# Mutational analysis of a minibinder against a Bacillus cytoplasmic protein

The target was a cytoplasmic protein from Bacillus, or possibly one domain of it. Its site comprised a helix and neighbouring strands, where hydrophobic side chains lay among charged ones.

Target sequence: MKKYQVFYNIFSPSGQQYAEEYLEIYALTPEHVRQEMEKEFRRRLGNLYQWEIVVQQAEDEQLVLF

Starting minibinder, 79 residues: SEIKKAIEDMVKEGYSRFNLSPKSREILEEIAEILLKGVDEEGLKEARKILREKNIESIKMQIFLMTRIPGLEILKEEQ

All structures and outcomes described here were predicted by computer, and none came from an experiment. The starting binder met the target mainly through helix 4, with an additional salt bridge from helix 1. Each candidate was made from the baseline, meaning the best design up to that point, and every mutation was in the binder.

1. The first candidate combined I59P and T67I in helix 4. I59 had rested against target I25, H32, V33 and E36, while T67 had touched target Y8 and F41 and hydrogen-bonded to R44. According to the model, the pair likely diminished binding, and it was discarded. No reliable binding mode emerged. Proline can disturb a helix and isoleucine lacks threonine's hydroxyl, so either could have been responsible.

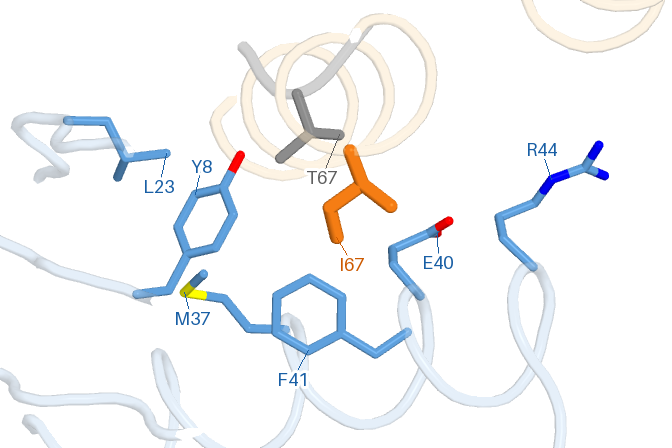
T67I is shown near target Y8, F41 and R44, with the old side chain gray, the new one orange and target residues blue. Throughout, dashed lines are the polar contacts of just the one model drawn; the text goes by what most predictions agree on, which may be fewer bonds.

2. K60R and I63M also lay in helix 4. Both original residues had touched target E36, and I63 had additionally met I25, M37 and E40. The prediction classed the pair as affinity-reducing, so the baseline stood. The binder could not be placed with confidence. Flexible methionine may have fitted less well than branched isoleucine, but its effect was not separated from that of K60R.

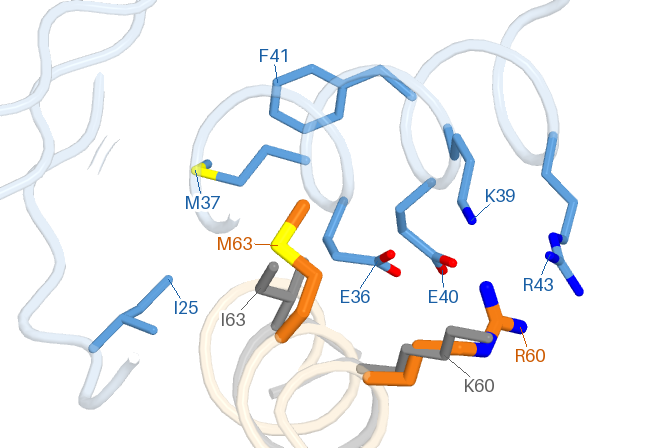
I63M and K60R are shown with target I25, E36, M37 and E40.

3. T67S alone removed a methyl group from the threonine that contacted target Y8, F41 and R44. Set against the baseline, this variant was a weaker predicted binder and was dropped. Its position on the target was uncertain. Since serine keeps the hydroxyl, the methyl group may have supplied useful packing in the starting interface.

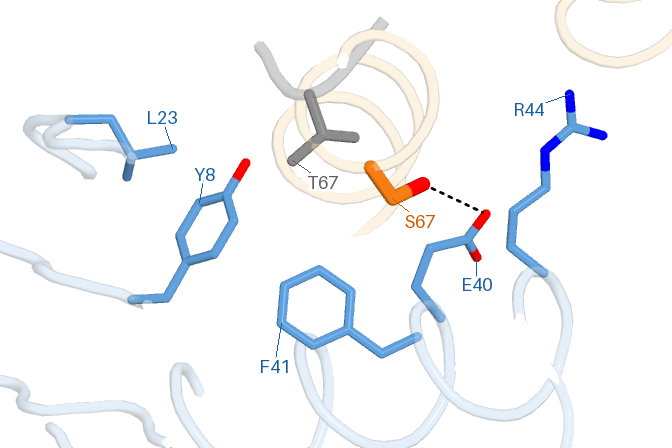
T67S is shown with target Y8, F41 and R44.

4. I59S and Q62K came together in helix 4. I59 had lain against target I25, H32, V33 and E36, and Q62 had touched target I25 and hydrogen-bonded to the Y26 backbone. The model indicated that the pair likely enhanced binding greatly, and it became the baseline. The binder shifted, leaving S59 grazing target I25 and Y26, while K62 touched I25 and bonded to the E24 backbone. Binder E13 and R48 gained salt bridges to target R44 and E20, respectively, although some packing with target E40 and R43 was lost. The benefit may have come from this repositioning, which could not be assigned to either mutation alone.

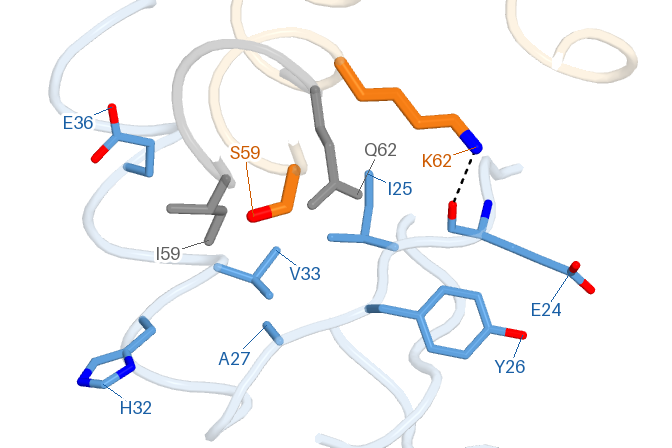
I59S and Q62K are shown with target E24, I25, Y26 and H32.

5. E73I and I74V lay toward the end of helix 4, where both original residues had touched target Y18 and I74 had also reached Y49. The pair was computed to be strongly affinity-reducing and was set aside. No dependable complex was obtained. Shortening I74 may have loosened its fit against the tyrosines, or losing the charge of E73 may have mattered.

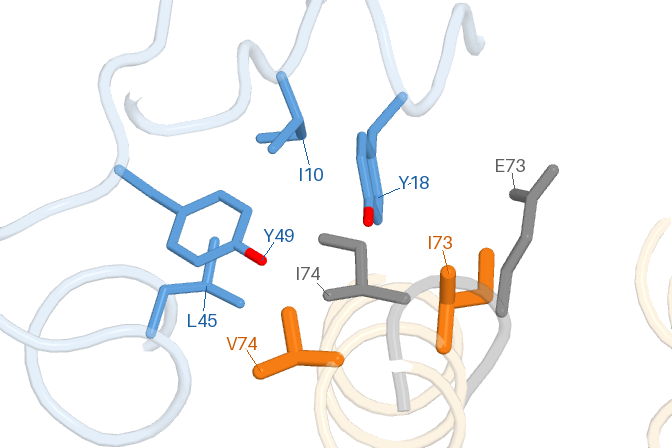
I74V and E73I are shown with target I10, Y18, L45 and Y49.

6. E77D shortened a helix 4 side chain that had leaned on target Y18 and hydrogen-bonded to it. The variant was a stronger predicted binder than the baseline and replaced it. D77 kept both interactions and added a hydrogen bond to target Q16, while binder I74 gained contact with target I10. The shorter acid probably held its carboxylate in a better position for these strand residues.

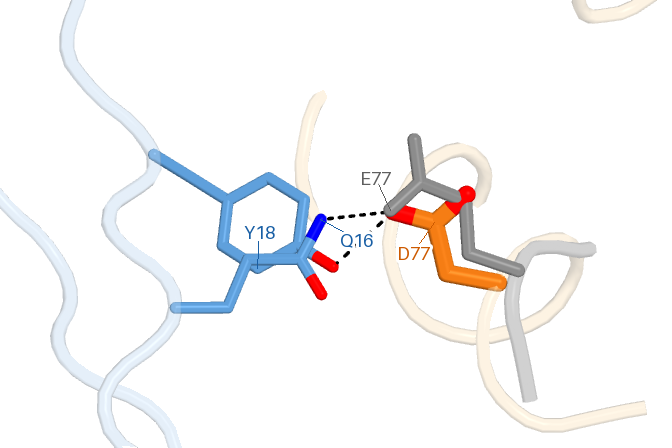
E77D is shown with target Q16 and Y18.

7. S59V, K60S and M66F were combined in helix 4. In the current baseline, S59 hydrogen-bonded to the target Y26 backbone, K60 touched target E36, and M66 met target V6 and Y22. By the model's account, the set likely diminished binding greatly, and it was rejected. V59 contacted target I25, A27 and H32, S60 bonded to target E36, and F66 lay against target E21 and L23 with a backbone hydrogen bond to Y8. Binder R48 switched from target E20 to E21, and binder L51 left target Y22. Loss of the S59 hydroxyl or the bulk of F66 may have unsettled the interface.

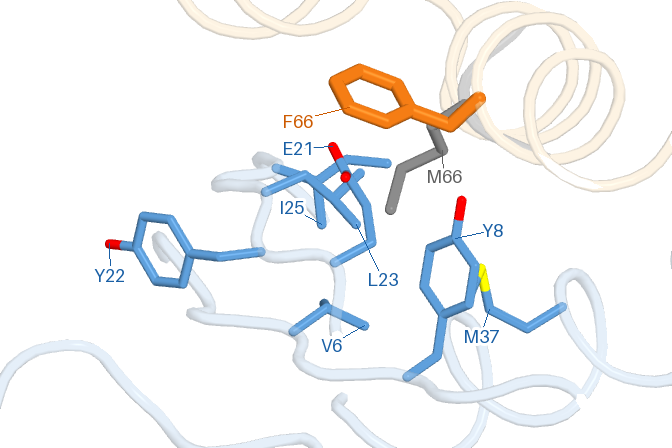
M66F is shown with target V6, Y8, E21, Y22 and L23.

8. R48H replaced a helix 3 arginine that had lain against target E20 and formed a salt bridge with it. The predicted effect was strongly affinity-reducing, so R48 was retained. The model found no convincing arrangement for the complex. Histidine is shorter and mostly uncharged at neutral pH, so it probably could not maintain the bridge.

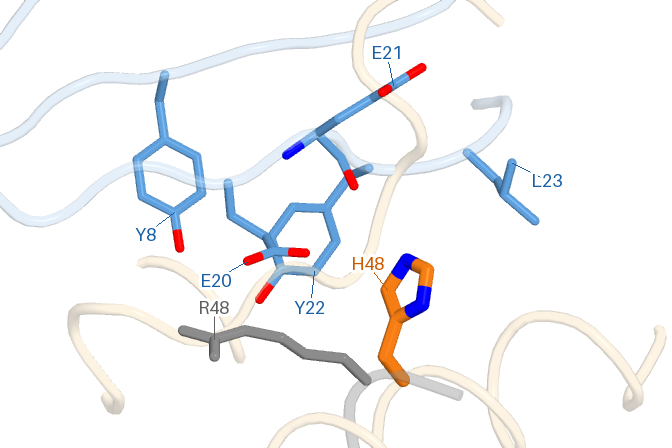
R48H, overlaid on the baseline pose, is shown with target E20, E21 and Y22.

9. E13Q and R17F in helix 1 accompanied R52E in helix 3. The original residues had formed salt bridges with target R44, E40 and E20, respectively. Compared with the baseline, the variant was a much weaker binder in the model and was not kept. Its contacts could not be assigned reliably. Removing complementary charges and placing an acid near target E20 were both plausible causes.

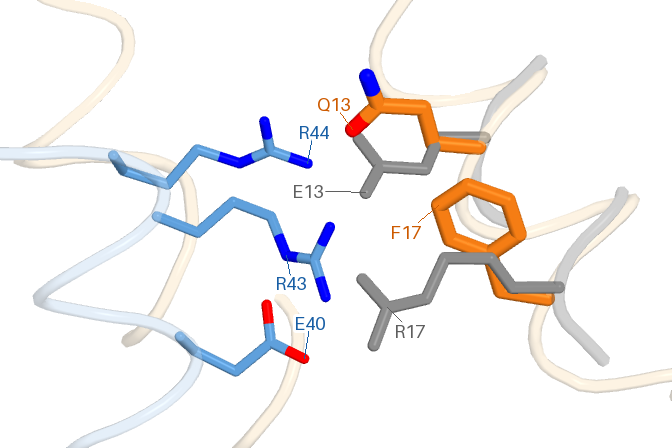
R17F and E13Q, overlaid on the baseline pose, are shown with target E40, R43 and R44.

10. D40S changed a loop residue with no persistent target contact, and R68Y changed a helix 4 arginine that rested against the like-charged target R44. The calculation suggested that the pair likely diminished binding greatly, and the baseline stayed. Y68 touched and hydrogen-bonded to target R44, but the binder moved, and its R48 and L51 lost target E20 and Y22. Those helix 3 losses may have outweighed any relief of repulsion, although which mutation caused them was unclear.

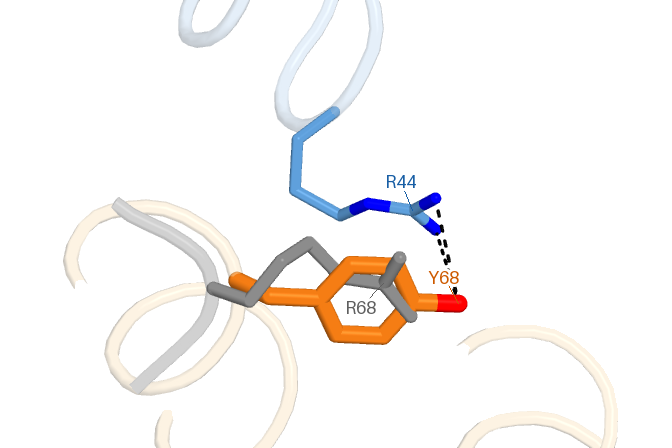
R68Y is shown with target R44.

11. E13R and R17Y in helix 1 were joined by I69V in helix 4. E13 and R17 had paired with target R44 and E40, each also lying near like charge, while I69 had only brushed target Y22. The set was predicted to be strongly affinity-reducing and was discarded. No trustworthy placement resulted. As in candidate 9, both helix 1 salt-bridge partners had been replaced, which suggested a role for them without isolating it.

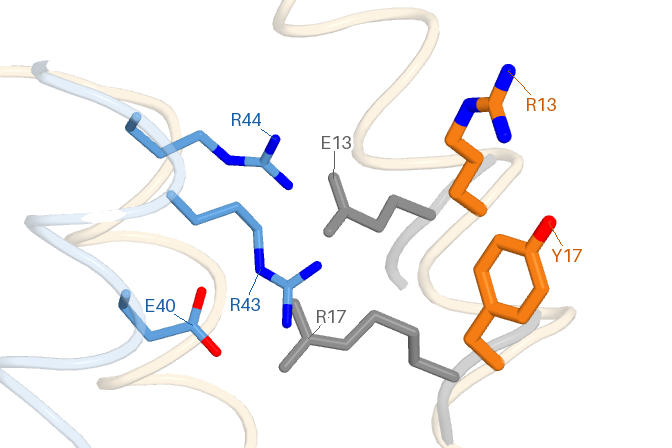
R17Y and E13R, overlaid on the baseline pose, are shown with target E40, R43 and R44.

12. T67S, R68Y and P70L altered the middle of helix 4. T67 had contacted target M37, E40 and F41, R68 had met target R44, and P70 had touched target Y8 and I10. This variant was a stronger predicted binder and became the baseline. S67 retained target E40 and F41, Y68 lay against target R44 without charge repulsion, and L70 added target Y18 and F41 to the proline's contacts. Binder I74 and D77 lost target I10 and Q16, respectively. Leucine plausibly filled the hydrophobic patch better and regularized the helix, but it was not tested alone. T67S and R68Y had both appeared in poorer candidates, so their effects were either context-dependent or outweighed by accompanying mutations.

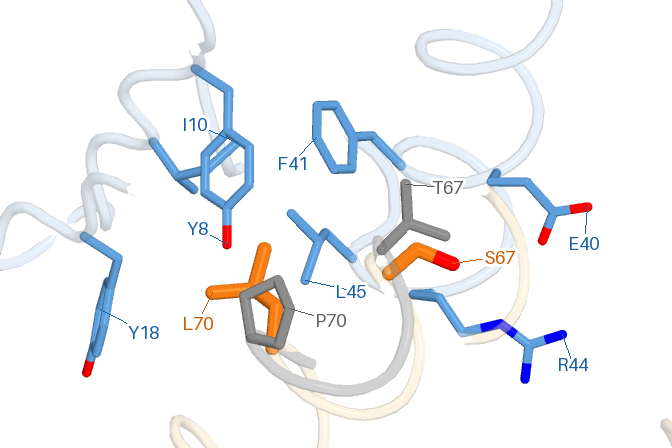
P70L and T67S are shown with target Y8, I10, Y18, E40 and F41.

13. K23R and E33K in helix 2 and N55E in a loop changed residues that made no lasting contact with the target. From what the model said, they likely had little effect on binding, and they were not carried forward. The new side chains also stayed clear of the target, which probably explained the tolerance.

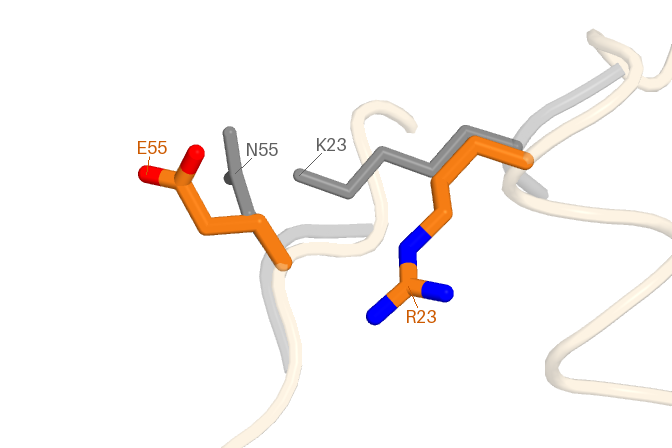
K23R and N55E are shown, with no target residue near enough to be drawn.

14. L51Y in helix 3 was paired with F64R in helix 4. L51 had rested on target Y22, while F64 had only skimmed target E40 and R44. The computed effect was affinity-reducing, and the pair was dropped. Y51 hydrogen-bonded to target E20 and touched L23. R64 formed a salt bridge with target E40 but approached the like-charged R43, and binder E13 and R17 lost their bridges. The new arginine may have displaced existing pairings, although L51Y could also have contributed.

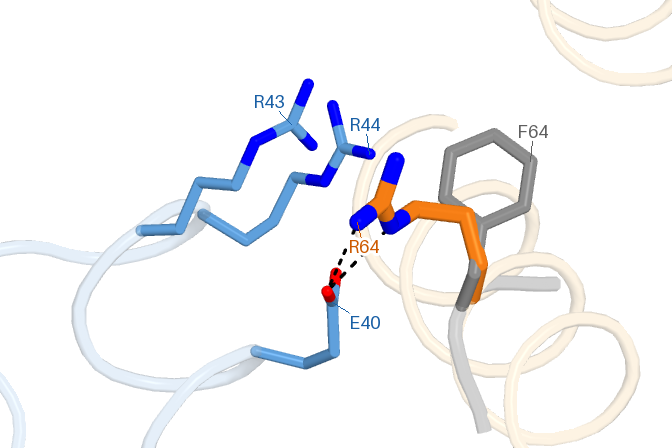
F64R is shown with target E40, R43 and R44.

15. M66A truncated a helix 4 methionine that now lay among target Y8, Y22, M37 and F41. In the prediction, the variant was a roughly equivalent binder, and the baseline kept M66. A66 touched only target L23. The contacts did not explain why losing so much packing cost so little.

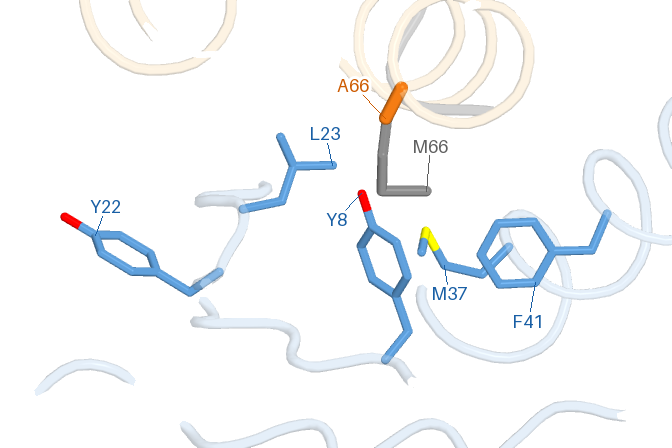
M66A is shown with target Y8, Y22, L23, M37 and F41.

16. L70Y enlarged the helix 4 leucine seated among target Y8, I10, Y18 and F41. The model indicated that it likely diminished binding, so L70 remained. Y70 kept target Y8 and I10 and hydrogen-bonded to the A19 backbone, but lost Y18 and F41. The rigid ring with its polar tip probably fitted this patch less well than leucine.

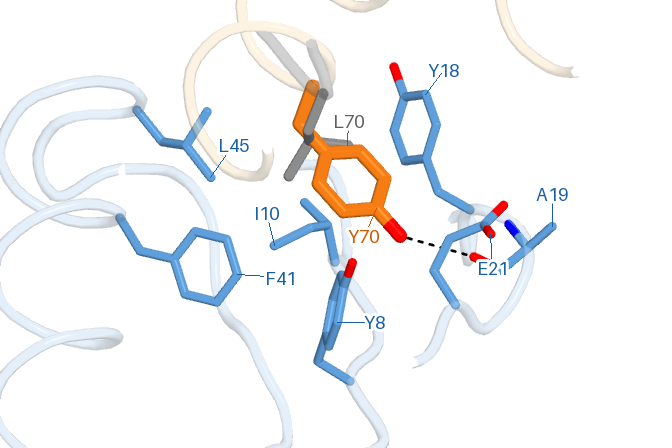
L70Y is shown with target Y8, I10, Y18, A19 and F41.

The best design overall was candidate 12, which carried I59S, Q62K, T67S, R68Y, P70L and E77D. It was predicted to bind far better than the starting design, and its interface was modelled with confidence.

Final sequence: SEIKKAIEDMVKEGYSRFNLSPKSREILEEIAEILLKGVDEEGLKEARKILREKNIESSKMKIFLMSYILGLEILKDEQ

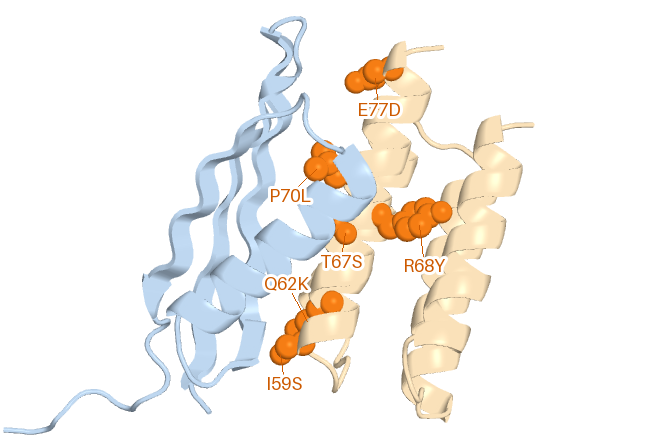
The final complex is shown with the target pale blue, the binder pale orange and the side chains that differ from the start as orange spheres.

For this target, the predictions favored a binder whose helix 4 laid aliphatic side chains across the hydrophobic surface: I63 against target I25 and M37, L70 among target Y8, I10, Y18 and F41, and I74 against target Y18 and Y49. The evidence was most direct at position 70, where leucine outperformed tyrosine. Position 66 accepted methionine or alanine, while S67 and Y68 were favored only in combination with L70. Polar residues secured both ends of the helix, with a small serine at 59 and a lysine at 62 bonding to the target's strand backbone, and a short acid at 77 bonding to target Y18.

Around this core, the predictions favored complementary charges, most clearly binder R48 opposite target E20, and probably binder E13 and R17 opposite target R44 and E40. They disfavored candidates that removed or reversed these charges, or that gained a local contact while giving up these salt bridges.